The target is a phosphorylated carbohydrates phosphatase from Eubacteriales, possibly one domain of the full protein. The site centres on a strand carrying Lys132, Leu133 and Phe134, just after Asp131 in a loop. Around it lie His100, Val118, Lys122 and the stretch from Ser155 to Phe158.

Target sequence: MNTTHKLHIFDMDGTILDSMPMWSTIASDYLDSYDIPHDDDVNKLIEAYTLENAAKYFIELGLDKAIDDIIKDIYDFSFNKYKNEIPAKPDMAELLKKLHETGETIILLSASPVQCAVAAFKRLNILEYFDKLFSCQDFETDKTVPETFINVAASLGFKPEDAIVYEDALYSIRSAKAAGCKTVAIYDDFARNEWDEILKTADEIFITPDKHKNITKM

The starting design, our first lead, is a 68-residue minibinder that meets this surface with its second helix and a long loop: MTKEELKEKLKKLYKILSKKYPGIYNEKGNSTATPDSLGDESSGDPDDMDEERLKRQIKIAERQIANM

Predicted starting complex, target first:
């Protein structure tokens, strides 16, 4: 009989929350709110920028604000979206509820600030399912290295083989698998170009009932 | 155990854990992994937790301590 208590480690953006659409348009939405002309592909252009470098670019486009004020505006804009608008991914609230009912341990490990997670999860009535919320800012490492998952699990008294990682991003799935964790992939359309490799890498995929979404076209 | 006994126990466990994990727990016996600005039963303050939540958090804290 396998009675081993499991640790469930959830990512937030693209996994629990359908937040990638907001991130995909945030630069154009922000610039539009100040009537700053920009190229149609500004969101793509700055995709790899740090927030500081994106702010510098907005100033080059004509935004008359200090870099720190722009950075604060972007944080405030995104926080507002988490607090008021961003929906849960399909069936994720139901999955969290079912896992909570097992009595097993559920945590968040996110690249985003915990405050954004708390605001969204409170609105969606899923905050209560989590035992702990962590951001990568709380650790000296990030999800690009397996040690992050090993250390998070160990800090809660779990071996990696008793941890299950829920993720939408290939690099993080690879790190979690290299750590010895079980991996469950969540489909996100913004990672569709990596989906074939994700399917080969992850131990399982979370299948959303096909009511209005079709993952199988991958 | 009574609800008050559970609260007292969890605060004691959090104070122990705060020595190794000061980014997650504090010396007042609260957890900082859920920001206290929300101030509800899902917060990290044992005084705000219902009995089921207290028992769940005690189990987690005891597991952490056993692996220190």

All structures and outcomes here are computed predictions, untested by experiment.

The first step puts isoleucine in place of the binder's Pro35, which has no steady target contact, and asparagine in place of Arg63, which hydrogen-bonds to the backbone of target Gly157 and rests against Gly157 and Phe158. The pair greatly reduces predicted binding, and no reliable pose emerges. Lost loop rigidity or asparagine's shorter reach could be responsible.

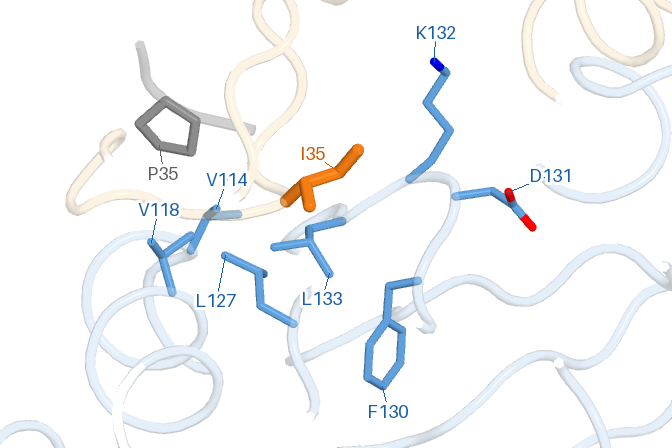
Isoleucine in place of Pro35 near target Leu127, Phe130 and Leu133, with the old side chain gray, the new one orange and target residues blue. These views use one predicted model apiece and draw its polar contacts as dashes; a bond that most other predictions lack is treated as absent in the text.

Next come lysine in place of Leu38, which lies against target Val118, and tyrosine in place of Arg56. That arginine leans on target His100, hydrogen-bonds to the His100 and Glu104 backbones, and forms a salt bridge with Asp131. The modelled interaction becomes far weaker, with no dependable placement. Either a lost hydrophobic contact or a lost charge pair might explain it.

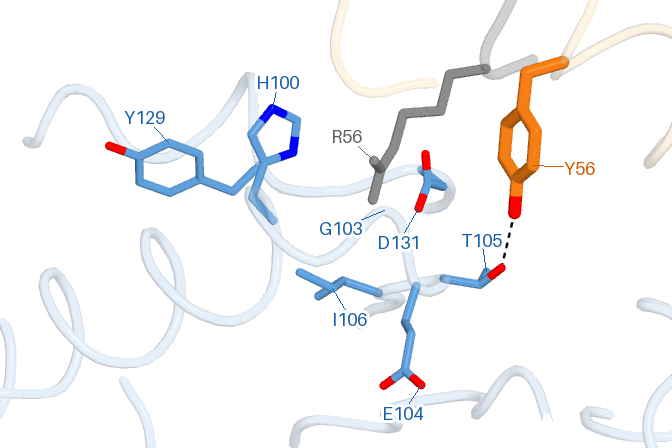
Tyrosine in place of Arg56, with target His100, Glu104 and Asp131.

With methionine in place of Ala33, which sits against target Phe134, and leucine in place of the Asp131 partner Arg56, predicted affinity falls steeply. The pose is uncertain. Methionine may crowd the strand, while leucine cannot supply arginine's polar bonds.

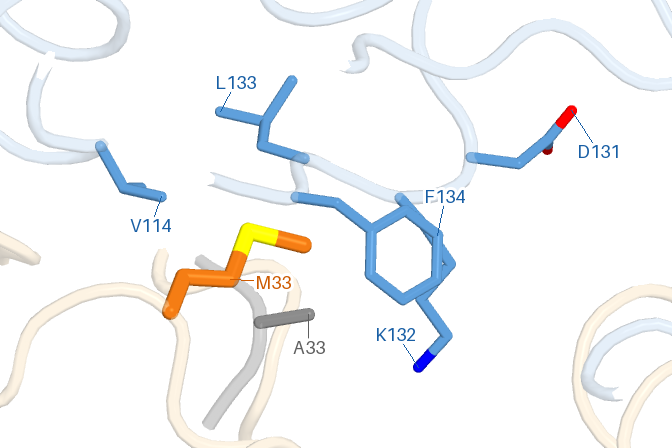
Methionine in place of Ala33, with target Lys132, Leu133 and Phe134.

Arg53 forms its own salt bridge with target Asp131 and hydrogen-bonds to the Phe130 backbone. Glutamate in place of Arg53 sharply reduces computed binding, leaving no credible pose. Presumably the reversed charge repels Asp131, and a carboxylate cannot donate a hydrogen bond to a backbone carbonyl.

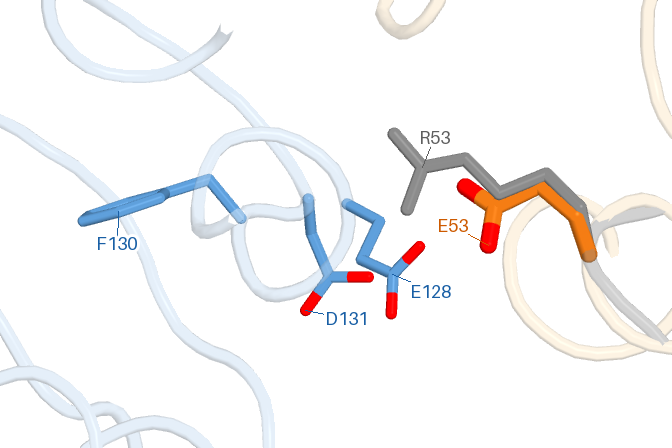
Glutamate in place of Arg53, with target Glu128, Phe130 and Asp131.

Methionine in place of Arg56, on its own, revisits the contacts with target His100, Glu104 and Asp131. It makes the predicted interaction much weaker, and the binder finds no settled position. Methionine is long and flexible too, so the missing ingredient is probably the charged, hydrogen-bonding guanidinium group.

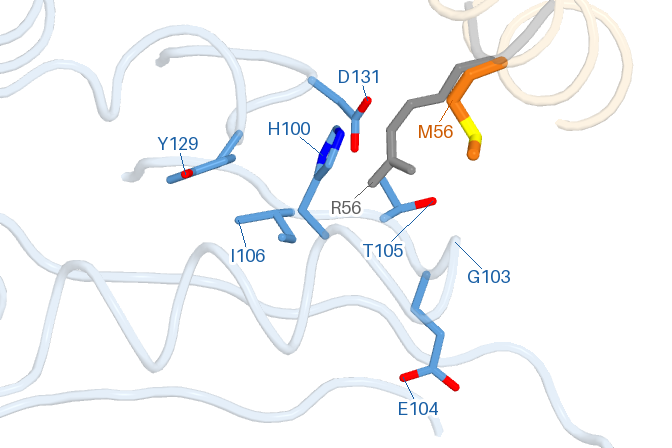
Methionine in place of Arg56, with target His100, Glu104 and Asp131.

The following step pairs threonine in place of Ser31, which grazes target Lys132, with methionine in place of Arg63, the partner of Gly157 and Phe158. Expected affinity drops heavily, without a trustworthy pose. Losing arginine's backbone hydrogen bond would explain both this and the asparagine result, though neither isolates position 63.

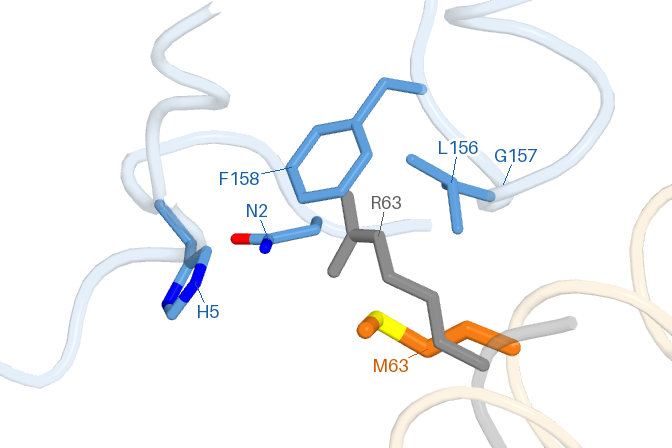
Methionine in place of Arg63, with target Gly157 and Phe158.

Gln57 hydrogen-bonds to target Lys132 and the Asp131 backbone. Alanine in place of Gln57 greatly reduces modelled binding and leaves the placement unresolved. A methyl group can make neither bond, which suggests that the amide helps register the helix against the strand.

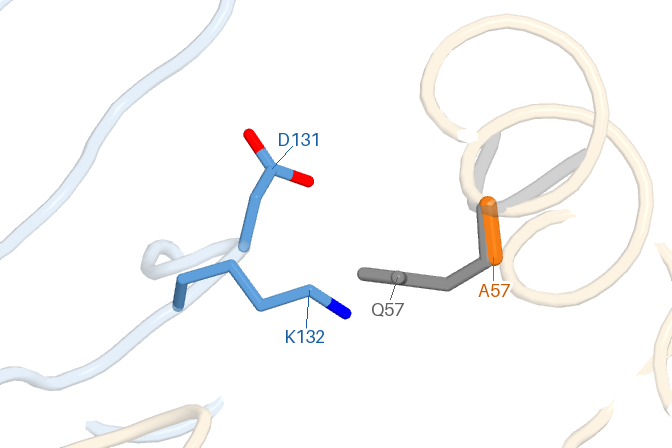
Alanine in place of Gln57, with target Asp131 and Lys132.

Ser42, in the binder's loop, has no steady target contact. Asparagine in place of Ser42 makes the predicted interaction far stronger, and this variant becomes the current lead. The asparagine makes no consistent contact at this stage either, so the contacts do not explain the gain. An effect on loop shape is possible.

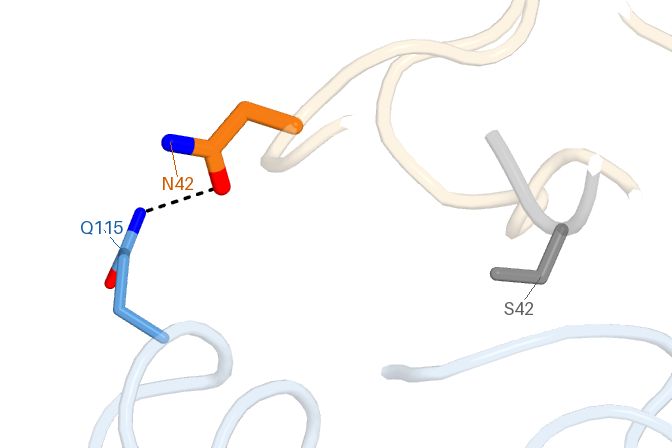
Asparagine in place of Ser42, with target Gln115.

On that background come lysine in place of Arg56, the link to target His100, Glu104 and Asp131, and arginine in place of Ile60, which nestles against Thr105 and Asp131. Computed affinity falls a long way, and no convincing pose remains. Lysine keeps the charge but may not reproduce arginine's hydrogen bonds, and a long charged side chain may fit poorly at position 60.

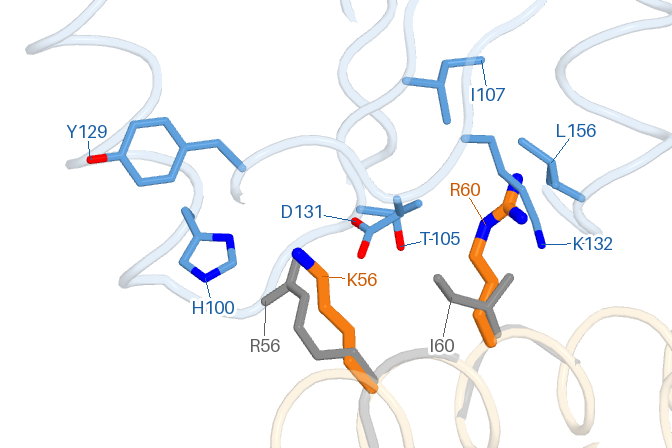
Lysine in place of Arg56 and arginine in place of Ile60, with target His100, Thr105 and Asp131.

Tyrosine in place of Arg56 now returns alone, again replacing the salt bridge partner of target Asp131. It severely reduces predicted binding relative to the current lead, with no reliable pose. The ring might stack on His100, but it apparently cannot stand in for the guanidinium.

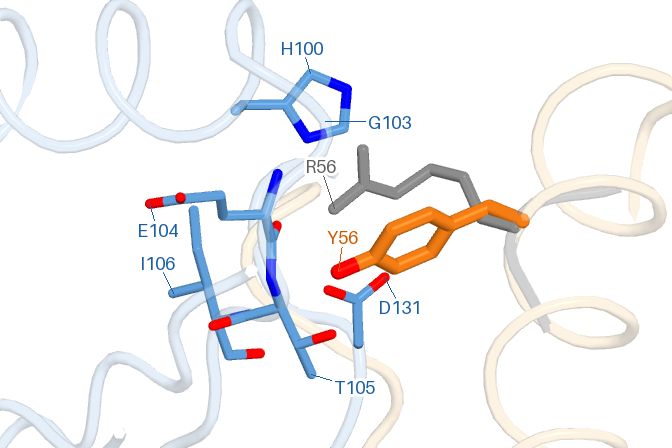
Tyrosine in place of Arg56, with target His100, Glu104 and Asp131.

The next step combines tryptophan in place of Tyr14, a first-helix residue that just brushes target Lys132, with glutamine in place of Gly23, which has no steady contact. Together they make the modelled interaction stronger, and both are carried forward. Trp14 still only brushes Lys132, while Gln23 lightly touches target Asp138 and Phe139. Such faint contacts explain little, and neither substitution can be credited separately.

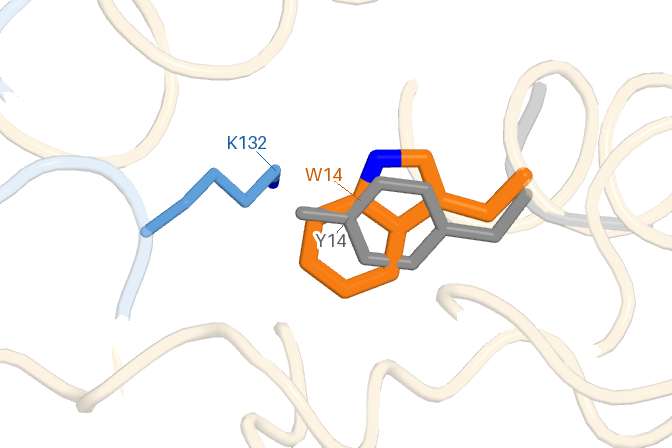
Tryptophan in place of Tyr14, with target Lys132.

In the current lead, Tyr25 lies against target Lys132 and hydrogen-bonds to it. With arginine in place of Tyr25, predicted affinity falls sharply. The arginine finds no steady partner and the binder shifts. Tyr21 leaves target Ser155, Ile24 leaves Phe134, and Ala33 loses a backbone hydrogen bond with Leu133, although the binder's Lys59 gains packing and a hydrogen bond with target His5. Tyrosine probably anchors the loop, and a positive charge is a poor neighbour for lysine.

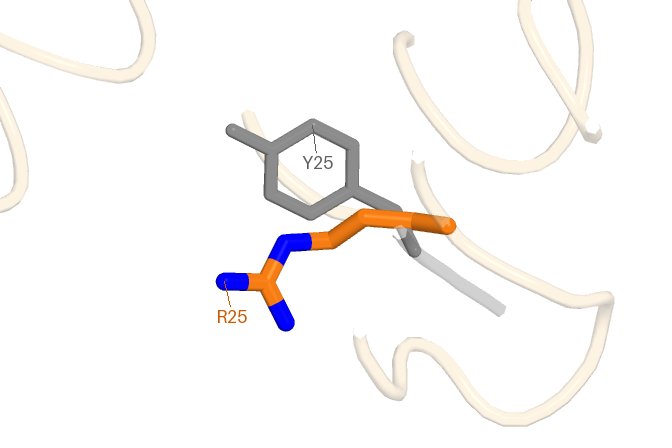
Arginine in place of Tyr25.

Then come lysine in place of Tyr21, which rests on target Ser155, and glutamate in place of Ser31, at the fringe of Lys132. The pair strongly reduces computed binding. Neither new residue holds a contact, even though glutamate could in principle pair with Lys132. The pose shifts, undoing the packing of Ile24 on Phe134 and Tyr25 on Lys132, along with Ala33's bond to Leu133. The loop's contacts seem to depend on one another.

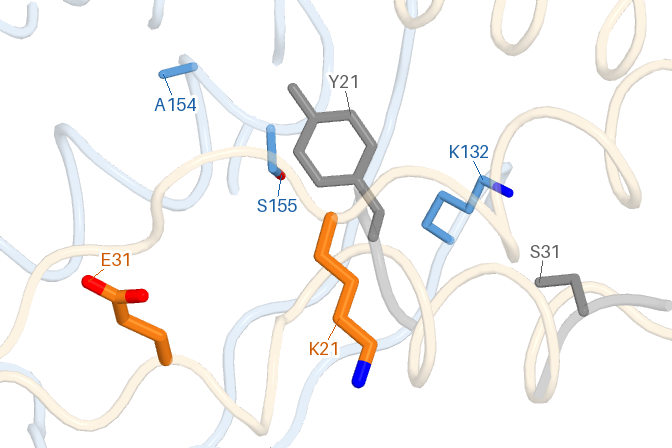
Lysine in place of Tyr21 and glutamate in place of Ser31, with target Lys132, Ala154 and Ser155.

Tryptophan in place of Tyr25 offers target Lys132 a different aromatic partner. It makes the predicted interaction far weaker, with no dependable pose. Taken with the arginine result, this suggests that the position needs tyrosine's particular size and hydroxyl.

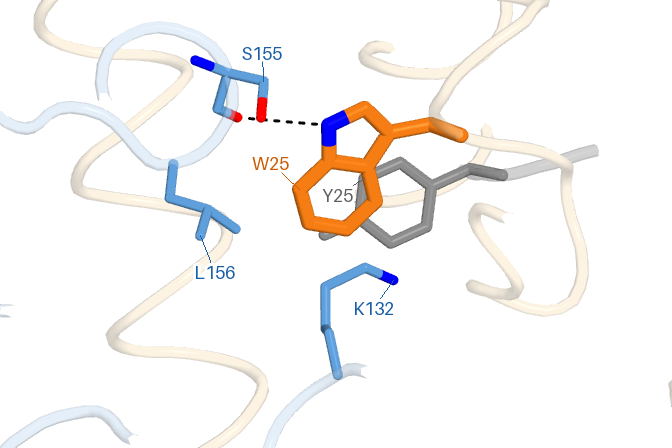
Tryptophan in place of Tyr25, with target Lys132, Ser155 and Leu156.

Another step brings arginine in place of Asn30, which has no steady target contact, and aspartate in place of Leu38, which by now only skims target Lys122. Expected affinity rises, and both substitutions are kept. Arg30 makes no consistent contact and Asp38 merely skims Lys122. A negative charge near that lysine may help, but the contacts do not establish a cause.

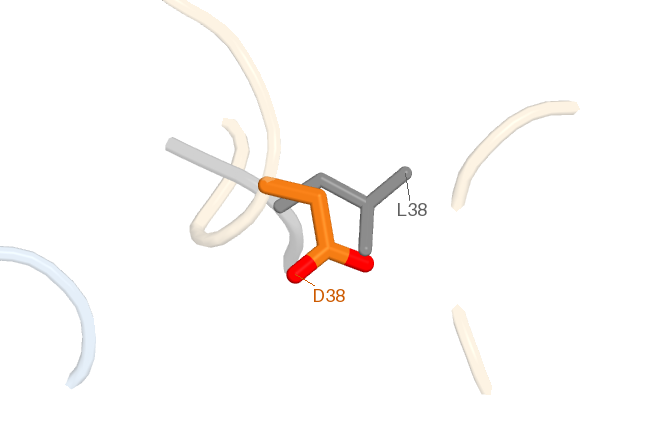
Aspartate in place of Leu38.

That variant is the best of the run. It carries Trp14, Gln23, Arg30, Asp38 and Asn42, and is predicted to bind far better than the start, with a confidently modelled interface.

Final sequence: MTKEELKEKLKKLWKILSKKYPQIYNEKGRSTATPDSDGDENSGDPDDMDEERLKRQIKIAERQIANM

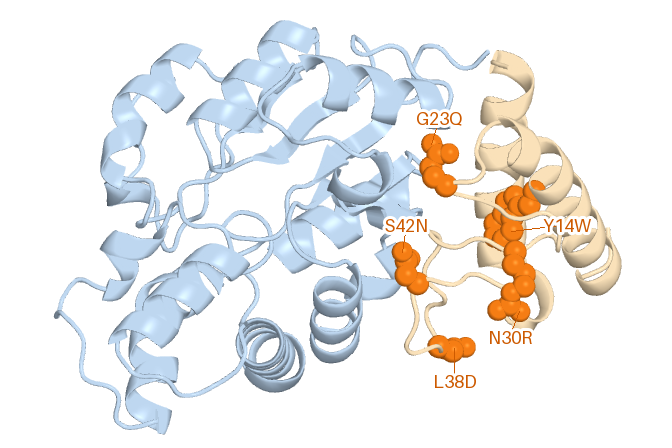
The final complex, with the target pale blue, the binder pale orange and the side chains that differ from the start as orange spheres.

The predictions favor a second helix that presents arginines at 53 and 56 to target Asp131 and nearby backbone, with glutamine at 57 bonding to Lys132 and the Asp131 backbone. Hydrophobic Ile60 against Thr105 and Arg63 reaching Gly157 also look worth keeping, though both were changed only in pairs.

In the binder's loop, they favor tyrosine at 25 against target Lys132 and, less certainly, tyrosine at 21 against Ser155, with Ile24 and a small Ala33 on Phe134. In the final model, Pro35 settles against target Leu127, Phe130, Lys132 and Leu133, and Asp40 forms a salt bridge with Lys122. Asn42, the only substitution to improve predicted binding on its own, now lies against target Val114 and Leu133 and hydrogen-bonds to the Leu133 backbone.

The models argue against an acidic residue at 53, an uncharged one at 56, truncation at 57, and a positive charge or larger ring at 25. The predicted gains all come from positions with little or no target contact when changed, so the favored approach is to preserve the polar network around Asp131 and Lys132 and vary its edges.